Side chain swaps in a minibinder against a Providencia immunity protein

A phenylalanine sits beside a tyrosine in a loop of our target, the immunity protein of a contact-dependent growth inhibition system from Providencia. The site also takes in a histidine-bearing loop and helices carrying arginines and aspartates.

Target sequence: MITFRKLLTNSISTTEKHISPLDDWFYRIIDIPISNLSIEDICRAIRQKLFLETILPNARNILKDDPLAGEFYDGELIAAIASLSSDNIEQNIEIINEIKAILTSLDISEQSKDLQQDILKIMSY

Starting binder, 65 residues: MKMKEVYIGIWPDGYIEFSFDIEIDEDVTRNEIRDELESLLEELSKRSDKNITFKFDVIVYQPKQ

This is the structural model for those sequences.
């Protein structure tokens, strides 16, 4: 099974450890199979832009099952994806297009203003 | 507006980390606050010395009703 530790081992980058909330979080989840990460862990990994080629397909699968997936609020996973930069999108365009297709099935008018904004941003990708 | 958790860490190697967990009132949009904070932090990162690294994690939510 694929974990962040396995992905890190395949990288040549040196990682400096800081005793901080993000560092604590990363080392808490480093050995959890990515398919078993919580929704909040997936959201945080996306916000931190970590291994998106591996993380975004997992997010797509979660959205297929529940388009409004979120730990703190409905639509938190969509909000995390809406935070991606142009470079992230270009490097992952095929999975992004799959996510856009899933979101097309949502009735935007029934969603909160924040969620509408996030969906429209993703659709513009 | 209530900050549930706030972390600001500054390290000798030029690593700076912000972590904000913000619960807001119903009259303010979640995205507006998050986007403004992230924009300010991004601008600060661009104006900083070349050896400074910024990381931030900002979660803004409203209590569910």
């Amino acid at each position: 099974m694929i974990t962040f530790r396995k992905l890190l081992t395949n990288s040549i980058s040196t990682t400096e450890k800081h005793i901080s909330p993000l560092d604590d979080w990363f080392y808490r989840i480093i050995d959890i199979p990515i398919s078993n990460l919580s929704i909040e862990d997936i959201c945080r990994a996306i916000r931190q832009k970590l291994f998106l080629e591996t993380i975004l397909p997992n997010a797509r699968n979660i959205l297929k099952d529940d388009p409004l997936a979120g730990e703190f609020y409905d639509g938190e996973l969509i909000a995390a994806i809406a935070s991606l930069s142009s470079d992230n999108i270009e490097q992952n365009i095929e999975i992004i297009n799959e996510i856009k297709a899933i979101l097309t099935s949502l009735d935007i008018s029934e969603q909160s203003k924040d969620l509408q904004q996030d969906i429209l941003k993703i659709m513009s990708y | 507006m209530k900050m549930k958790e706030v972390y600001i860490g500054i390290w000798p190697d030029g690593y700076i980390e912000f972590s904000f967990d913000i619960e807001i009132d119903e009259d303010v949009t979640r995205n507006e606050i998050r986007d403004e904070l992230e924009s300010l932090l991004e601008e600060l990162s661009k104006r900083s010395d070349k050896n400074i690294t910024f990381k931030f994690d900002v979660i803004v939510y409203q209590p569910k009703q």

Every structure and outcome here comes from computation, and no affinity is measured. Each variant swaps binder residues and is compared with the baseline, the best design so far.

What happens with E to N at position 17, in strand 2, plus K to V at position 55, in strand 3?

Prediction: The pair is predicted to diminish binding sharply. Binder E17 hydrogen bonds to target S20 and the L22 backbone, while K55 only grazes the target. The variant cannot be placed reliably. Losing E17 is the likelier cause, though neither swap is isolated.

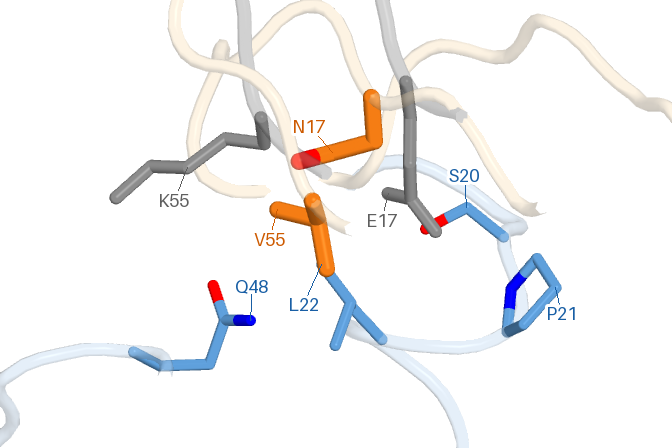
E to N at position 17 and K to V at position 55, overlaid on the baseline pose, with old side chains gray, new ones orange and target S20, P21, L22 and Q48 blue. Here and below, any dashes link polar atoms that lie close in one sampled model; the discussion ignores those that don't recur across predictions.

What if E to N at position 17 comes with I to R at position 59, in strand 3?

Prediction: This is computed to be very unfavorable. Binder I59 rests against target R47 and F72, so an arginine there might meet charge repulsion, but no dependable complex emerges to check that idea.

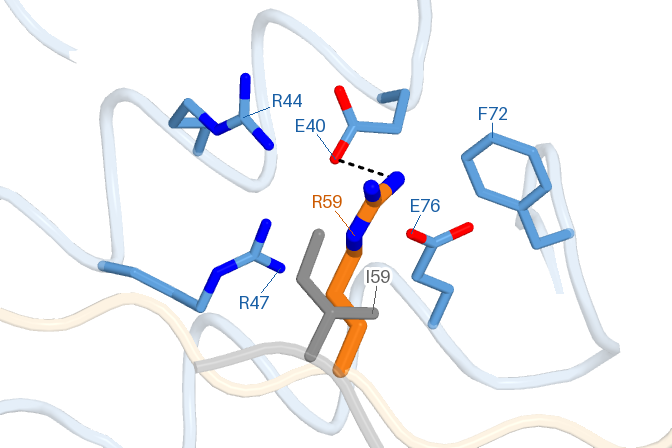
I to R at position 59, near target R44, R47 and F72.

How about R to H at position 30, in the helix, with K to Y at position 55?

Prediction: Together they are predicted to be highly damaging. Binder R30 lies against target Y73 and forms a salt bridge with target D114. A shorter, mostly neutral histidine probably cannot do both, although the variant's placement is uncertain and either swap could be responsible.

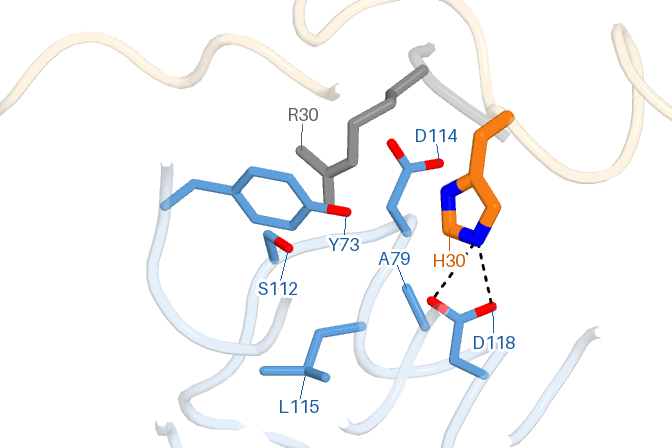
R to H at position 30, near target Y73, D114 and D118.

Suppose we combine Y to H at position 15, in strand 2, with I to Y at position 59?

Prediction: The combination is predicted to be strongly deleterious. Binder Y15 leans on target H18. The swaps shrink that ring and add bulk near target F72, but without a trustworthy structure we cannot divide the blame.

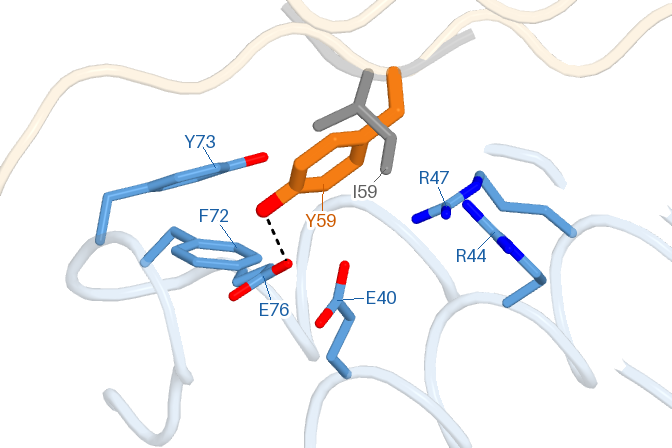
I to Y at position 59, near target R47, F72 and Y73.

What follows from D to G at position 13, in a loop, and F to V at position 56, in strand 3?

Prediction: Binding is predicted to diminish greatly. Binder D13 hydrogen bonds to target H18 despite the like charge of target E16 nearby, and F56 bonds to target Q48 through its backbone. Glycine removes the bonding side chain along with the repulsion, but the variant has no clear docking position, leaving the cause open.

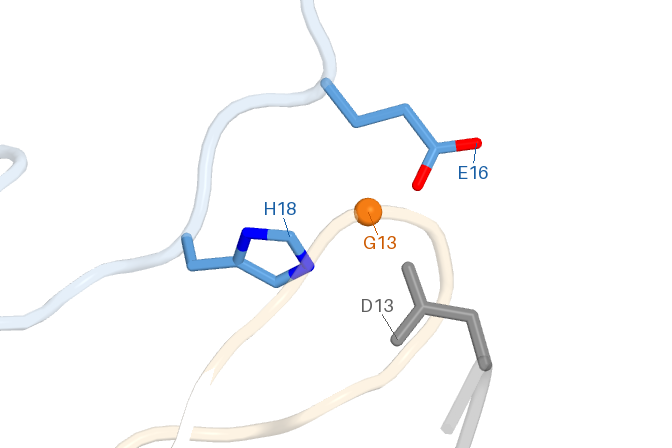
D to G at position 13, overlaid on the baseline pose, near target E16 and H18.

And F to I at position 54, in strand 3?

Prediction: This swap is predicted to boost binding greatly, and it enters the baseline. Neither side chain keeps steady contact with the target, and binder D57 stops touching target L22, so the contacts do not explain the gain. Isoleucine may suit the binder's own fold better.

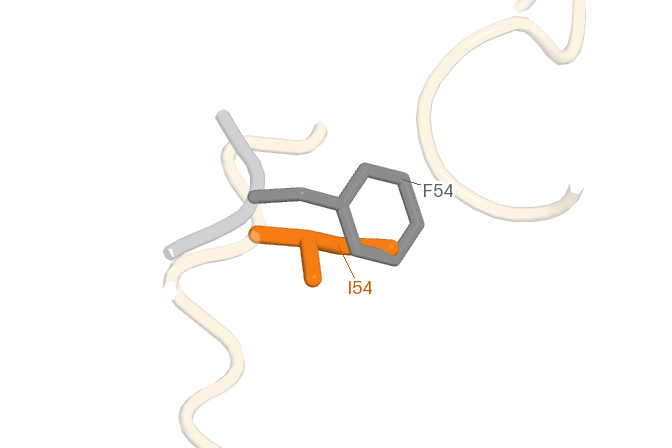
F to I at position 54, with no target residue close enough to draw.

What do Y to I at position 7, in strand 1, and I to K at position 59 do?

Prediction: They are computed to be strongly unfavorable. Binder Y7 covers target S20 and P21, whereas I7 reaches only P21. Binder K59 keeps target F72 and gains a salt bridge to E40, but leaves R47 and sits near the positive R44. Lost packing and repulsion may outweigh the new bridge.

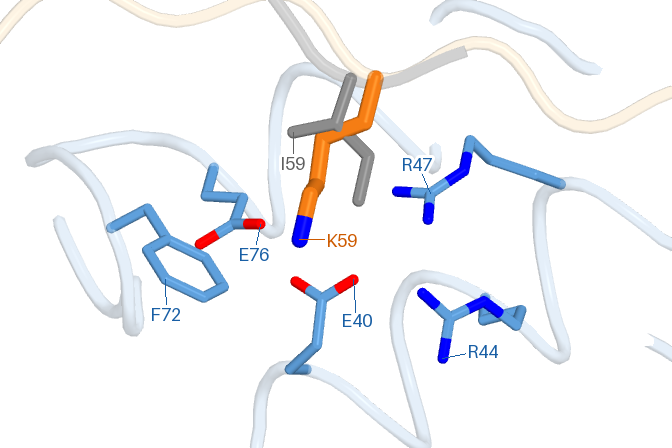
I to K at position 59, near target E40, R44, R47 and F72.

How does W to F at position 11, in strand 1, fare?

Prediction: It is predicted to be deleterious. Binder W11 spans target H18, I19 and S20. Here the smaller ring misses S20, and binder Y61 loses contact with target Y73, so reduced packing is a plausible cause.

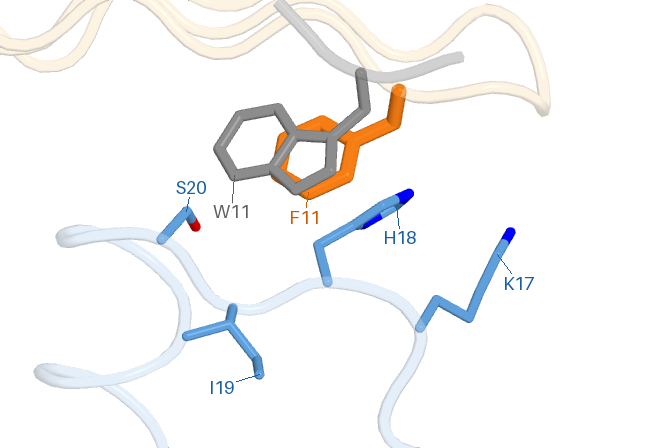
W to F at position 11, near target H18, I19 and S20.

What about E to S at position 17 with R to Y at position 34, in the helix?

Prediction: These swaps are predicted to be severely damaging. Binder R34 only brushes target A79 and D118, while serine is probably too short to reproduce the hydrogen bonds of E17. The complex is too uncertain to confirm this.

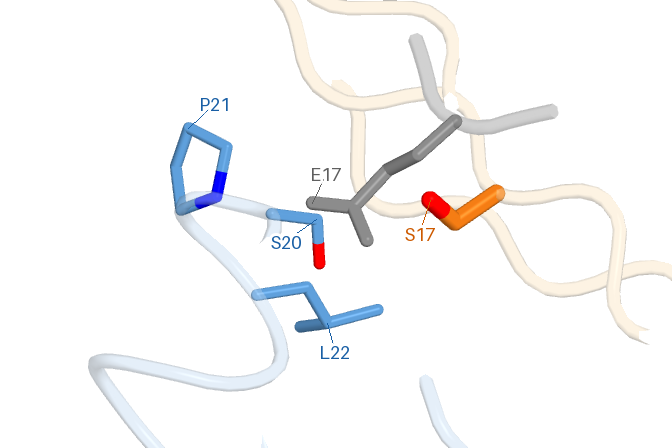
E to S at position 17, near target S20, P21 and L22.

Where does F to Y at position 56 leave us?

Prediction: The swap is predicted to be neutral, and the baseline keeps F56. Both residues hydrogen bond to target Q48 through the backbone, which presumably makes the added hydroxyl unimportant.

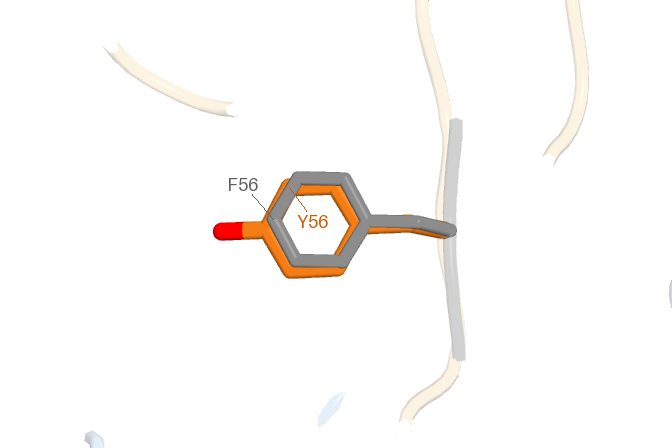
F to Y at position 56, with no target residue close enough to draw.

What comes of I to L at position 59 and Y to I at position 61, both in strand 3?

Prediction: The pair is predicted to diminish binding steeply. Both positions still touch target F72, but L59 trades target R47 for E40, and I61 loses target Y73. New polar contacts elsewhere, including a salt bridge from binder R34 to target D118, apparently fail to compensate.

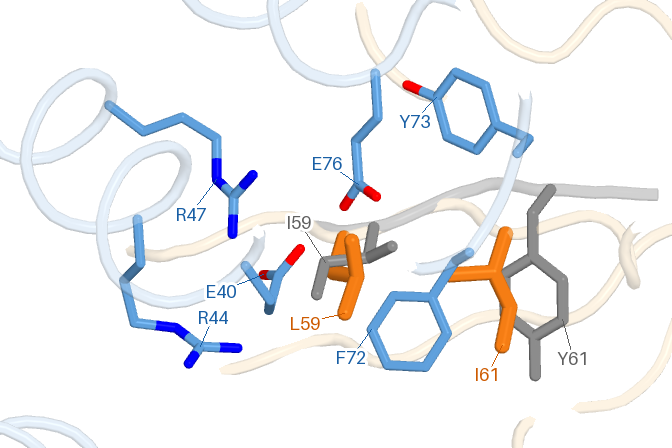
I to L at position 59 and Y to I at position 61, near target E40, R47, F72 and Y73.

What would you expect from Y to R at position 15?

Prediction: It is computed to be highly unfavorable. Arginine replaces ring packing against target H18 with a hydrogen bond to that residue's backbone and a salt bridge to target D23. Meanwhile binder W11 loses target I19, and binder D13 loses its bond to H18. The tyrosine seems to support its neighbors' fit.

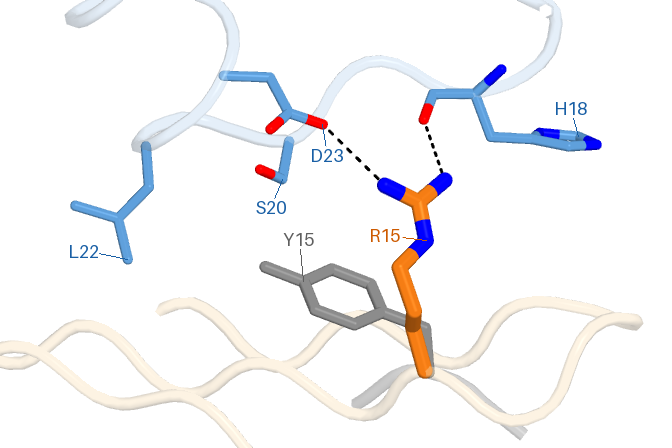
Y to R at position 15, near target H18 and D23.

And from Y to M at position 61?

Prediction: This is predicted to be very damaging. Binder Y61 nestles against target F72 and Y73, and the methionine variant finds no reliable placement. A flexible chain is probably a poor substitute for a flat ring against this aromatic pair.

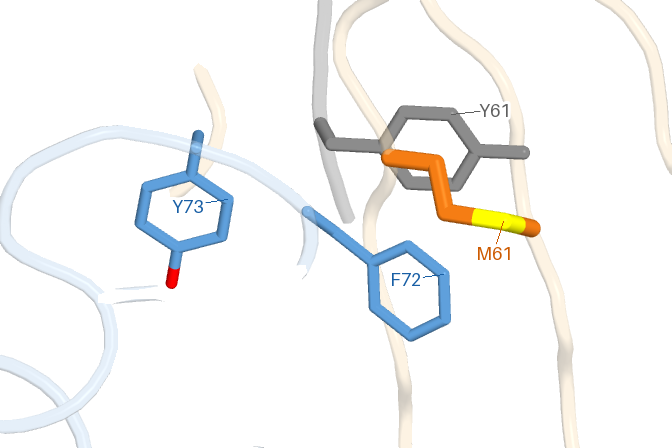
Y to M at position 61, near target F72 and Y73.

What if W to F at position 11 joins T to S at position 29, in a loop?

Prediction: The combination is predicted to be advantageous, and both swaps enter the baseline. Binder T29 hardly reaches target D114, whereas S29 hydrogen bonds to it. Binder F11 now covers target H18, I19 and S20, and Y7 gains a bond to the I19 backbone, though R30 loses its salt bridge to D114. Since F11 alone is computed to be unfavorable, serine likely makes the difference, by itself or together with F11.

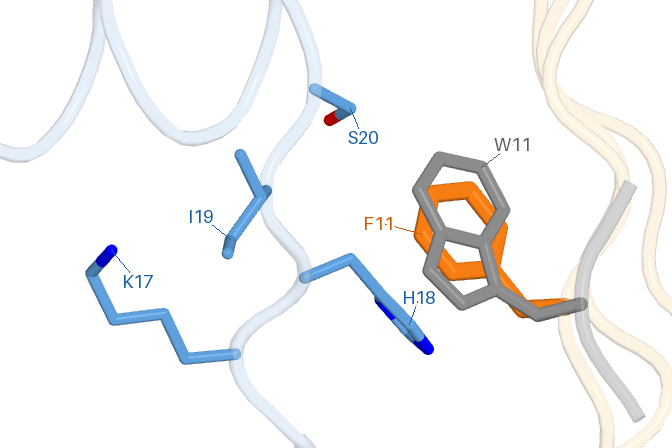
W to F at position 11 in the paired variant, near target H18, I19 and S20.

How does the site take E to F at position 17?

Prediction: The swap is predicted to be strongly deleterious. Phenylalanine touches target S20, P21 and L22 but cannot make glutamate's hydrogen bonds. Binder Y7 and D13 also lose their bonds to the target loop, suggesting that E17 anchors this region.

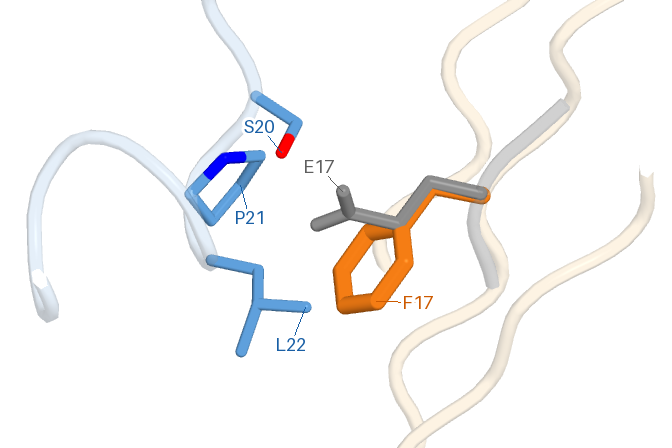
E to F at position 17, near target S20, P21 and L22.

What does N to R at position 31, in the helix, bring?

Prediction: It is predicted to diminish binding substantially. Binder N31 hydrogen bonds to target D114, Q117 and D118. Arginine keeps the Q117 bond and forms a salt bridge with D118, but gives up the bonds to D114. The compact amide likely fits this helix better.

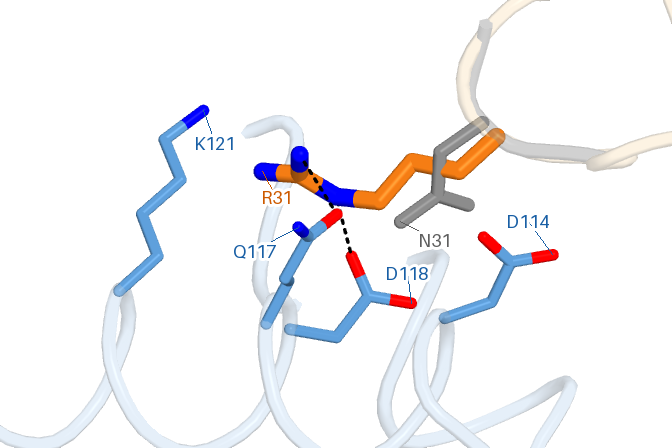
N to R at position 31, near target D114, Q117 and D118.

The best design overall carries F11, S29 and I54, and is predicted to bind far better than the start.

Final sequence: MKMKEVYIGIFPDGYIEFSFDIEIDEDVSRNEIRDELESLLEELSKRSDKNITIKFDVIVYQPKQ

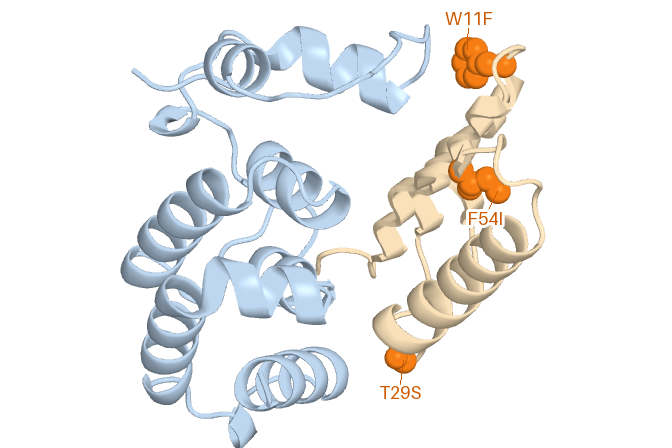
The final complex, with the target pale blue, the binder pale orange and side chains that differ from the start as orange spheres.

So what does this target want? Along target H18 to L22, the predictions favor aromatic binder residues at 7, 11 and 15, with hydrogen bonds from E17 and D13. Around target D114 they favor small polar side chains, N31 and S29 (the latter tested only with F11), beside the packing of R30. Binder D57 pairs with target R44 and R47, I59 meets target F72, and the ring of Y61 covers target F72 and Y73. Away from the interface, isoleucine is preferred to phenylalanine at 54.

The predictions argue against arginine at 15 or 31 despite the new salt bridges, against giving up the hydrogen bonds at 17, and against removing the ring at 61. Replacing I59 also looks risky, though that evidence comes only from paired swaps.